# Substitutions in an antibody Fv against ribosomal protein uL29

The target is large ribosomal subunit protein uL29 from Verrucomicrobiota: MTAKEIREMSLQEIEKKLSDTRSALLSIQLKKGAATIEKSSSIREQRRDIARMETILLQKKRAHVTEGSVS

The starting binder is an antibody Fv: VH: EVKLLESGGGLVQPGGSQKLSCAASGFIFSFGVYSWVRQAPGKGLEWIGEIIIRFDDINYTPSLKDKFIISRDNAKNTLYLQMSKVRSEDTALYYCARTLGNAMDYWGQGTTLTVSS VL: DIVMTQAAFSNPVTLGTSASISCRSSKSLQLDDGPAQLYWYLQKPGQSPQLLIYQASNRASGVPDRFSSSGSGTDFTLRISRVEAEDVGVYYCAQDLQVPVTFGGGTKLEIK

Here is the predicted structure of the unmutated complex.
């Protein structure tokens, strides 16, 4: 996912996508078998997506608090 | 503002060891991906490796795996690159980079390692 | 390892005209149905690299709209409209589809 796409999502949508991505990552990691470049690349990409979503979620939460403080 | 500052370069004898540091500021240290990238004099960019601190997930260029160790100190907001058995071809400018968005969108100014003869 | 290939020099361009820089990968950079994992960096003389383009076609924050990128699979092109003197430097393409991340050799932009 791109940072632009994530920034266009609501807080609740990001949290749902994070949960889904964490579940997908766990499912891949639980599959026993030969480690392949495709499996390793998918695990890495999902970890990077999780990291990206966590960063943007925090940034949006901080911006939301600031907007809420200005009345 | 997100900033990265590398340090710990200098002159090192062949076969020696060196530890480079990258001090991060401007966003929570544990977020994103950190990368080490080097550039030999007059040459292009070479990726050394990365750490996704959230997952303690460290990946290296395979041919460099036995030479370099990436680590961090969360209390000091600092990333490290430990080098061993340095050779003249390890002479380079070493960059620390951080991915908060989609790619290495923040770079330090680099620290120079020179391997003497 | 995925090899990224660039010419070392661009064709020299006149200020205010367009330039194109090509990049080729040894393997398709598409991850399933997602965007190609192709990136462009600029290193101006004496400076650290800076991100220009991520995931083949997206401009990084603060990058002027005169920079654009196109391509898919293994062939990619960075275009610079209305080239300015500040655009001088070395342009690197990179793939981030798989470890190790690999850069092209860099293309130096030359101005007539």
């Amino acid at each position: 996912m791109t940072a632009k796409e994530i920034r266009e999502m609501s807080l609740q949508e990001i949290e749902k996508k994070l949960s889904d991505t964490r579940s997908a990552l766990l499912s891949i990691q639980l599959k026993k078998g030969a480690a392949t470049i495709e499996k390793s690349s998918s695990i890495r990409e999902q970890r990077r997506d999780i990291a990206r979503m966590e960063t943007i979620l925090l940034q949006k939460k901080r911006a939301h608090v600031t907007e809420g403080s200005v009345s | 503002e997100v900033k990265l500052l590398e340090s710990g370069g200098g002159l090192v004898q062949p076969g020696g060891s060196q530890k480079l540091s990258c001090a991060a500021s401007g966003f929570i240290f544990s977020f994103g991906v950190y990368s080490w990238v080097r550039q030999a004099p007059g040459k292009g960019l070479e990726w050394i490796g990365e750490i996704i601190i959230r997952f303690d997930d460290i990946n290296y260029t395979p041919s460099l795996k036995d030479k370099f160790i990436i680590s961090r100190d969360n209390a000091k907001n600092t990333l490290y690159l430990q080098m061993s058995k340095v050779r003249s071809e390890d002479t380079a400018l070493y960059y620390c980079a951080r991915t908060l968005g989609n790619a290495m969108d923040y770079w330090g100014q680099g620290t120079t390692l020179t391997v003497s003869s | 390892d995925i090899v990224m290939t660039q010419a070392a020099f661009s064709n020299p361009v006149t200020l205010g005209t367009s330039a194109s820089i090509s990049c080729r990968s040894s393997k398709s950079l598409q991850l399933d149905d997602g965007p190609a994992q192709l990136y462009w960096y600029l290193q101006k003389p004496g400076q650290s690299p800076q991100l220009l383009i991520y995931q083949a076609s997206n401009r990084a924050s603060g990058v002027p709209d005169r920079f654009s990128s196109s391509g898919s699979g293994t062939d990619f092109t960075l275009r610079i409209s209305r080239v300015e003197a500040e655009d001088v430097g070395v342009y690197y393409c990179a793939q981030d589809l798989q470890v190790p991340v690999t850069f092209g050799g860099g293309t130096k932009l030359e101005i007539k």

The site is mostly helical and rich in arginine. Target R44, R47 and R48 face acidic binder side chains, while target L25, I50, T55 and L58 meet hydrophobic ones. Binder residues are labelled heavy-chain or light-chain and numbered sequentially along each chain.

All structures and binding effects here are model predictions, and experiments might show something different. Each mutant is compared with the reference, the best design so far, which is initially the starting Fv.

## Heavy-chain L100Y

The predicted binding verdict on L100Y is steady. In CDR-H3, leucine rests against target T55, whereas tyrosine only grazes target R7, R52, T55 and Q59. The larger ring seems to find no snug fit, and leucine stays.

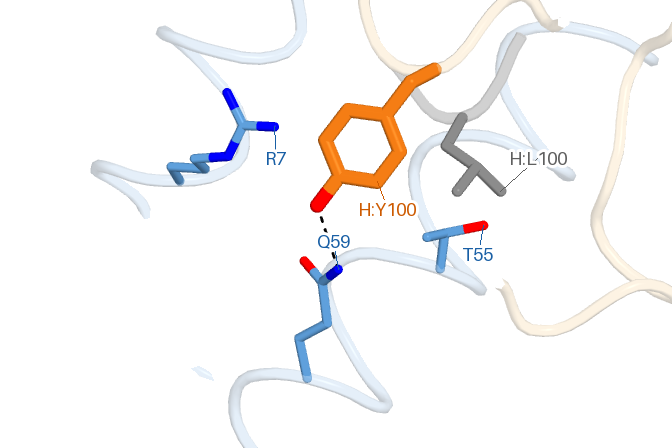
Heavy-chain L100Y, with the old side chain gray, the new one orange, and target R7, T55 and Q59 blue. The close-ups each come from a single predicted structure, whose polar contacts are dashed; a bond that most other predictions lack is treated as absent in the text.

## Heavy-chain F27L

If F27L is made, the binder is expected to bind about equally well. Either side chain at this CDR-H1 position lies against target T55 and Q59, although heavy-chain F31 loses its contact with T55 in the mutant. An aromatic ring appears optional here, but the reference is unchanged.

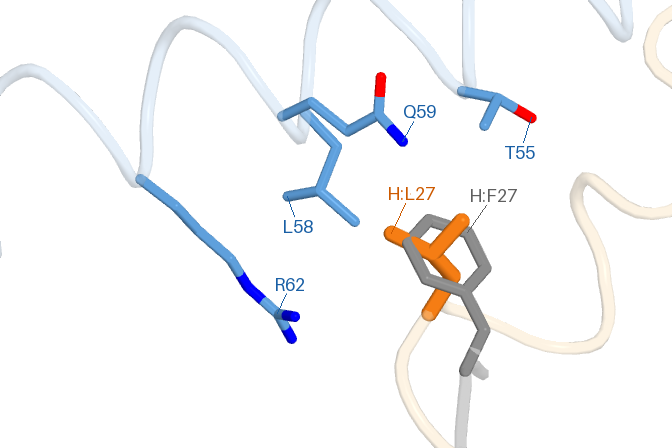
Heavy-chain F27L beside target T55, L58, Q59 and R62.

## Light-chain D96E

D96E is predicted to destabilize the complex. The CDR-L3 aspartate forms salt bridges with target R44 and R48. Glutamate keeps the bridge to R48 but meets R44 through a backbone hydrogen bond instead. Since the charge is the same, the extra methylene probably misplaces the carboxylate. Aspartate is retained.

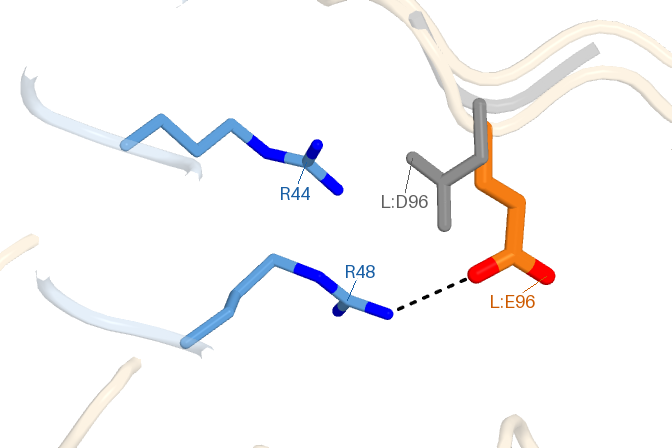
Light-chain D96E with target R44 and R48.

## Light-chain L97F

L97F is likely a wash, according to the model. Leucine and phenylalanine alike only brush target S41 from CDR-L3. Added hydrophobic surface offers little without a partner to cover, and the substitution is not adopted.

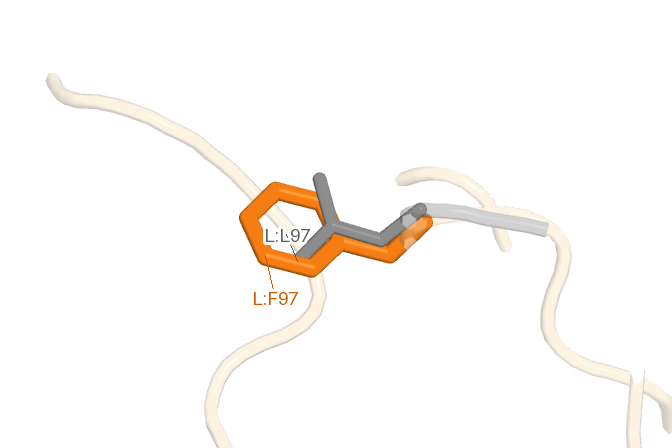
Light-chain L97F, with no target residue near enough to draw.

## Heavy-chain D57Y

For D57Y, the computed verdict is weaker binding. The CDR-H2 aspartate lies against target R47 and pairs with its charge. Tyrosine contacts target R44 and R47 but cannot form a salt bridge. Heavy-chain F27 also loses its packing against target Q59, as does heavy-chain F31 against target T55. The ring apparently fails to repay these losses, so aspartate stays.

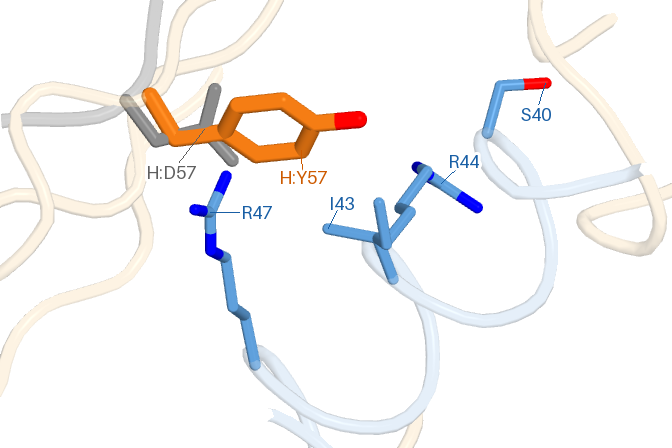
Heavy-chain D57Y among target S40, I43, R44 and R47.

## Heavy-chain G32N

With G32N, the binder is expected to bind less well. Both residues sit at the fringe of target T55, but their neighbors' contacts change. Heavy-chain F31 gains a backbone hydrogen bond to T55 and heavy-chain L100 reaches target A3, while heavy-chain F27 loses its packing on target T55 and Q59. Adding a side chain may reshape CDR-H1 at a net cost. Glycine remains.

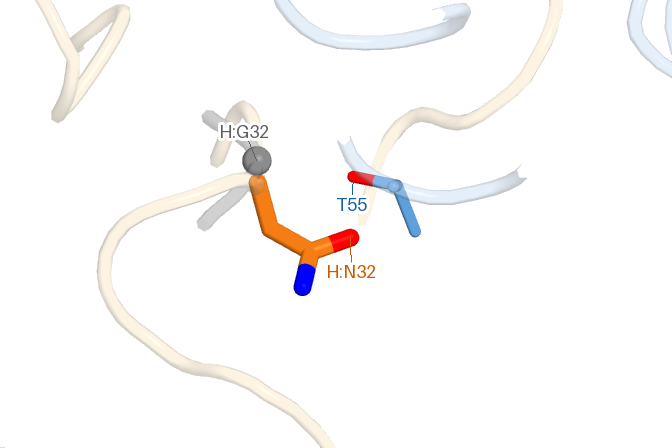
Heavy-chain G32N near target T55.

## Light-chain D96N

D96N greatly destabilizes the modelled complex. Asparagine is close to aspartate in size but lacks the charge that pairs with target R44 and R48. The mutant cannot be placed reliably on the target, so its contacts are unknown. Together with D96E, this suggests that both charge and length matter, and the reference stands.

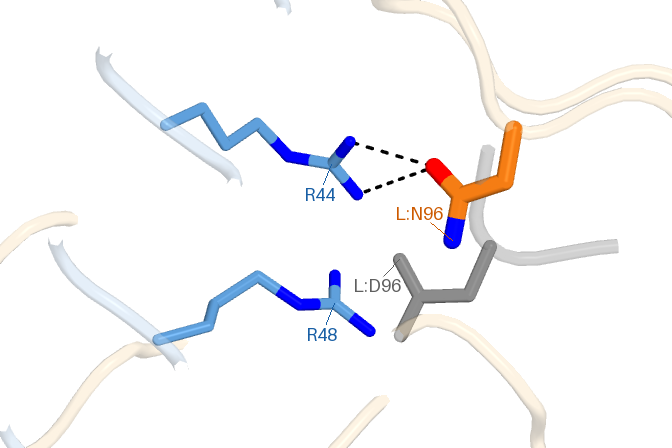
Light-chain D96N alongside target R44 and R48.

## Heavy-chain F55S

F55S is predicted to be a major setback. In CDR-H2, phenylalanine nestles against target L25, R47 and I50, where leucine and isoleucine offer a hydrophobic patch. Small, polar serine presumably cannot cover it, although no dependable bound structure emerges to confirm this. The mutant is set aside.

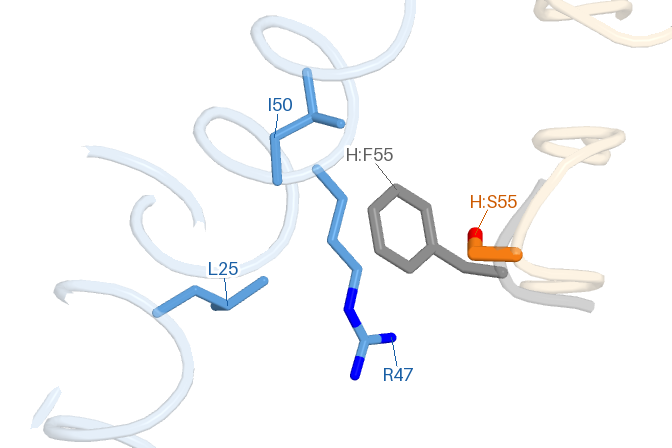
Heavy-chain F55S with target L25, R47 and I50.

## Heavy-chain D57F

The verdict on D57F is much weaker predicted binding. Like tyrosine, phenylalanine removes the charge that pairs with target R47, which points again to a need for an acid. The mutant's placement is too uncertain to explain why it fares worse than D57Y. Aspartate is kept.

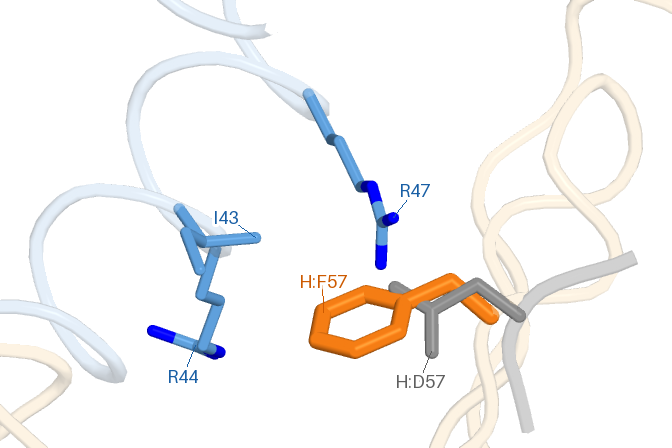
Heavy-chain D57F beside target I43, R44 and R47.

## Heavy-chain F55Q

If F55Q is made, binding is expected to be far worse. Glutamine is longer than serine, yet its polar amide seems a poor replacement for a ring against target L25, R47 and I50. The model gives no trustworthy contacts for it, and phenylalanine stays.

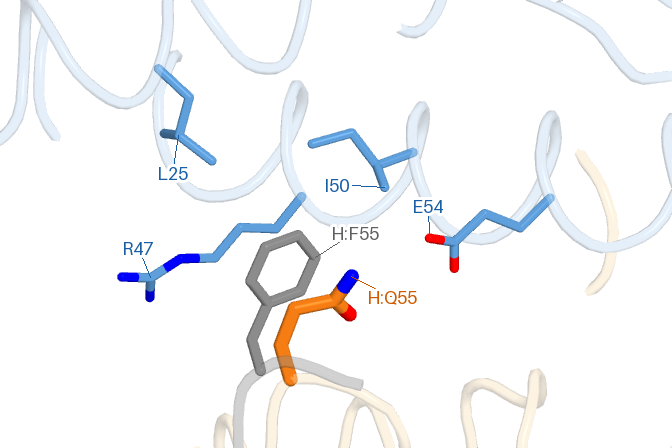
Heavy-chain F55Q among target L25, R47, I50 and E54.

## Heavy-chain F55G

F55G is computed to destabilize the complex severely. Glycine removes the side chain that covers target L25, R47 and I50, and the bound arrangement is again uncertain. Because glycine adds no polar group, lost hydrophobic packing is the simplest explanation shared with serine and glutamine. The reference holds.

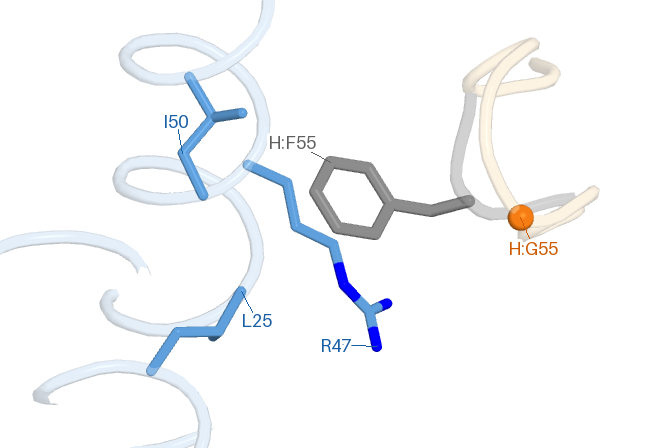
Heavy-chain F55G near target L25, R47 and I50.

## Heavy-chain G101S

G101S is likely an improvement in modelled binding. This CDR-H3 position keeps its backbone hydrogen bond to target R52, and serine adds packing against target I56. Light-chain Q55 also comes into contact with target T2. A small side chain seems to fill spare room without disturbing the existing bond. This mutant becomes the reference.

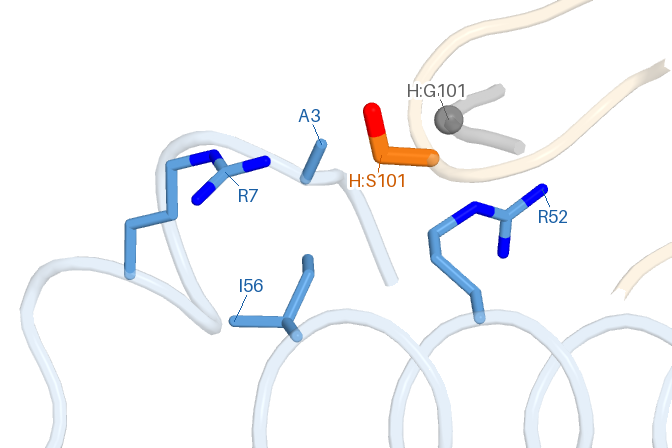
Heavy-chain G101S with target A3, R7, R52 and I56.

## Heavy-chain N102L

For N102L, the predicted verdict is improved binding. In the reference, this CDR-H3 asparagine only skims target A3 and R52. Leucine settles against target T2 and makes a backbone hydrogen bond to target R48.

Elsewhere, heavy-chain I28 gains contact with target T55, heavy-chain I52 meets target R48, and heavy-chain S101 hydrogen-bonds to the backbone of target A3. Packing is lost between heavy-chain L100 and target T55, heavy-chain S101 and target I56, and light-chain Q55 and target T2. The benefit may therefore reflect a broader reseating of the interface. N102L joins G101S in the reference.

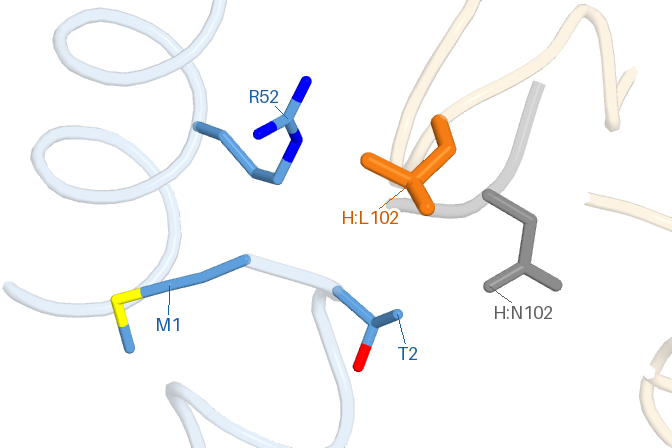
Heavy-chain N102L near target M1, T2 and R52, with the old binder laid onto the new pose.

## Heavy-chain L100G

With L100G, the binder is expected to bind far worse. Leucine now makes only glancing contact with target A3, R7, R52 and T55. Glycine still grazes A3 and R52, but heavy-chain S101 stops packing against A3. These small changes hardly explain so large an effect. Since tyrosine is tolerated in the starting Fv, bulk here may support the shape of CDR-H3. Leucine is retained.

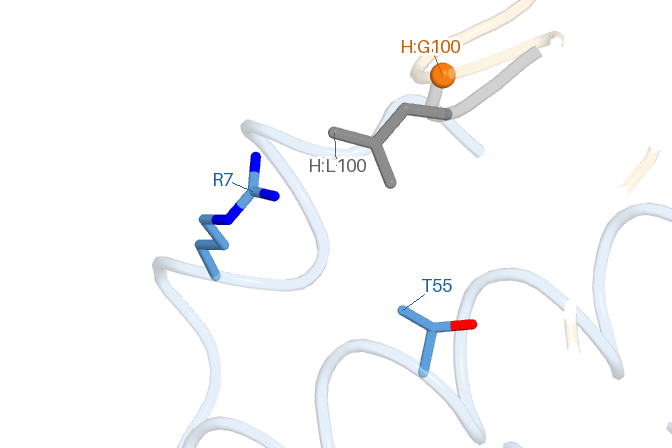
Heavy-chain L100G beside target R7 and T55.

## Light-chain Q98E

Q98E destabilizes the predicted complex. The CDR-L3 glutamine leans on target I37, whereas glutamate loses that contact and merely brushes target S41. A charge is probably costly beside isoleucine, even on a site so rich in arginine. Glutamine stays.

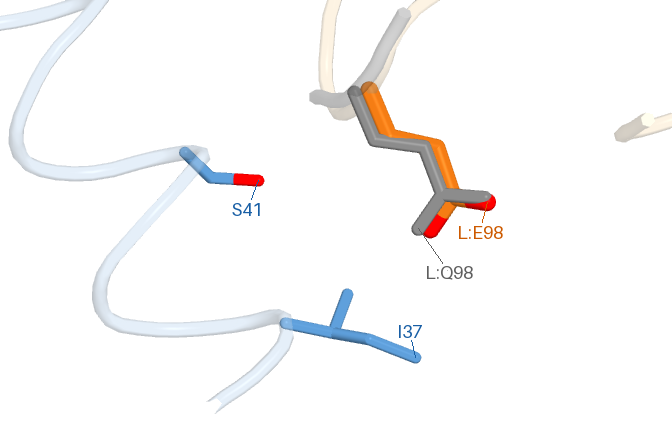
Light-chain Q98E with target I37 and S41.

## Heavy-chain F31L

F31L is predicted to be an improvement. In CDR-H1, phenylalanine lies across target E54, T55 and L58, while leucine keeps only the contact with E54. The contacts do not explain the gain, though a smaller side chain might ease crowding. The substitution is carried forward.

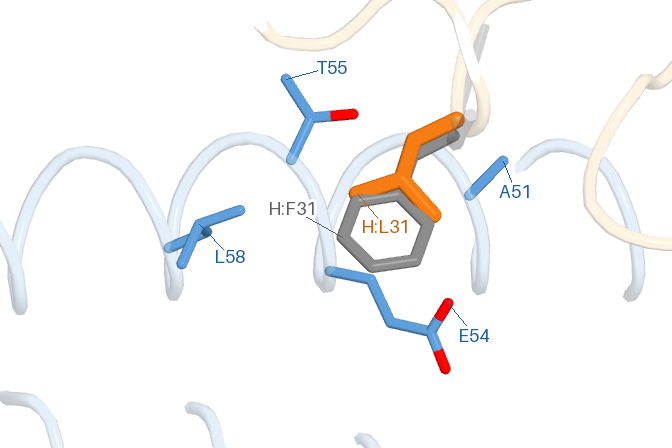
Heavy-chain F31L among target A51, E54, T55 and L58.

## The resulting design

The best design combines heavy-chain F31L, G101S and N102L: VH: EVKLLESGGGLVQPGGSQKLSCAASGFIFSLGVYSWVRQAPGKGLEWIGEIIIRFDDINYTPSLKDKFIISRDNAKNTLYLQMSKVRSEDTALYYCARTLSLAMDYWGQGTTLTVSS VL: DIVMTQAAFSNPVTLGTSASISCRSSKSLQLDDGPAQLYWYLQKPGQSPQLLIYQASNRASGVPDRFSSSGSGTDFTLRISRVEAEDVGVYYCAQDLQVPVTFGGGTKLEIK

It is predicted to bind far better than the starting Fv, and its interface is modelled with confidence.

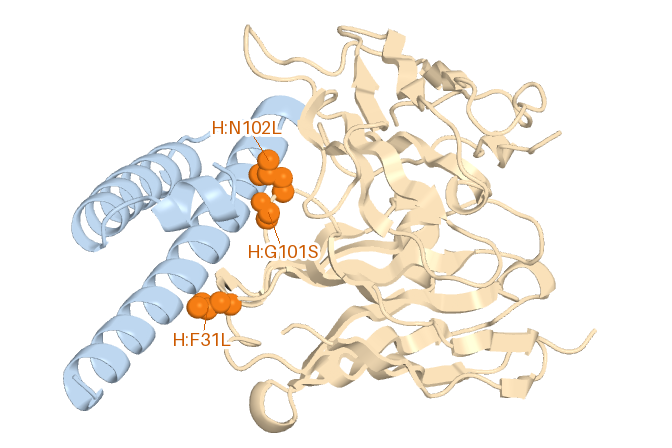
The whole final complex, with the target pale blue, the binder pale orange, and the side chains that differ from the start as orange spheres.

## What this target wants from a binder

The predictions favor precisely placed acids facing the target's arginines: aspartate at light-chain 96 for R44 and R48, and at heavy-chain 57 for R47. Heavy-chain E50 also pairs with R44 and R48, though no mutant tests it. Beside these charges, heavy-chain 55 appears to need a large hydrophobic side chain such as phenylalanine over target L25 and I50.

In CDR-H3, the model favors bulk at heavy-chain 100, serine at 101 and leucine at 102. It also prefers leucine to phenylalanine at heavy-chain 31, while heavy-chain 27 and light-chain 97 accept either.

The predictions argue against lengthening or neutralizing light-chain D96, putting an aromatic ring at heavy-chain 57, or making heavy-chain 55 small or polar. They also disfavor asparagine at heavy-chain 32, glycine at heavy-chain 100 and glutamate at light-chain 98, where the added acid finds no arginine partner.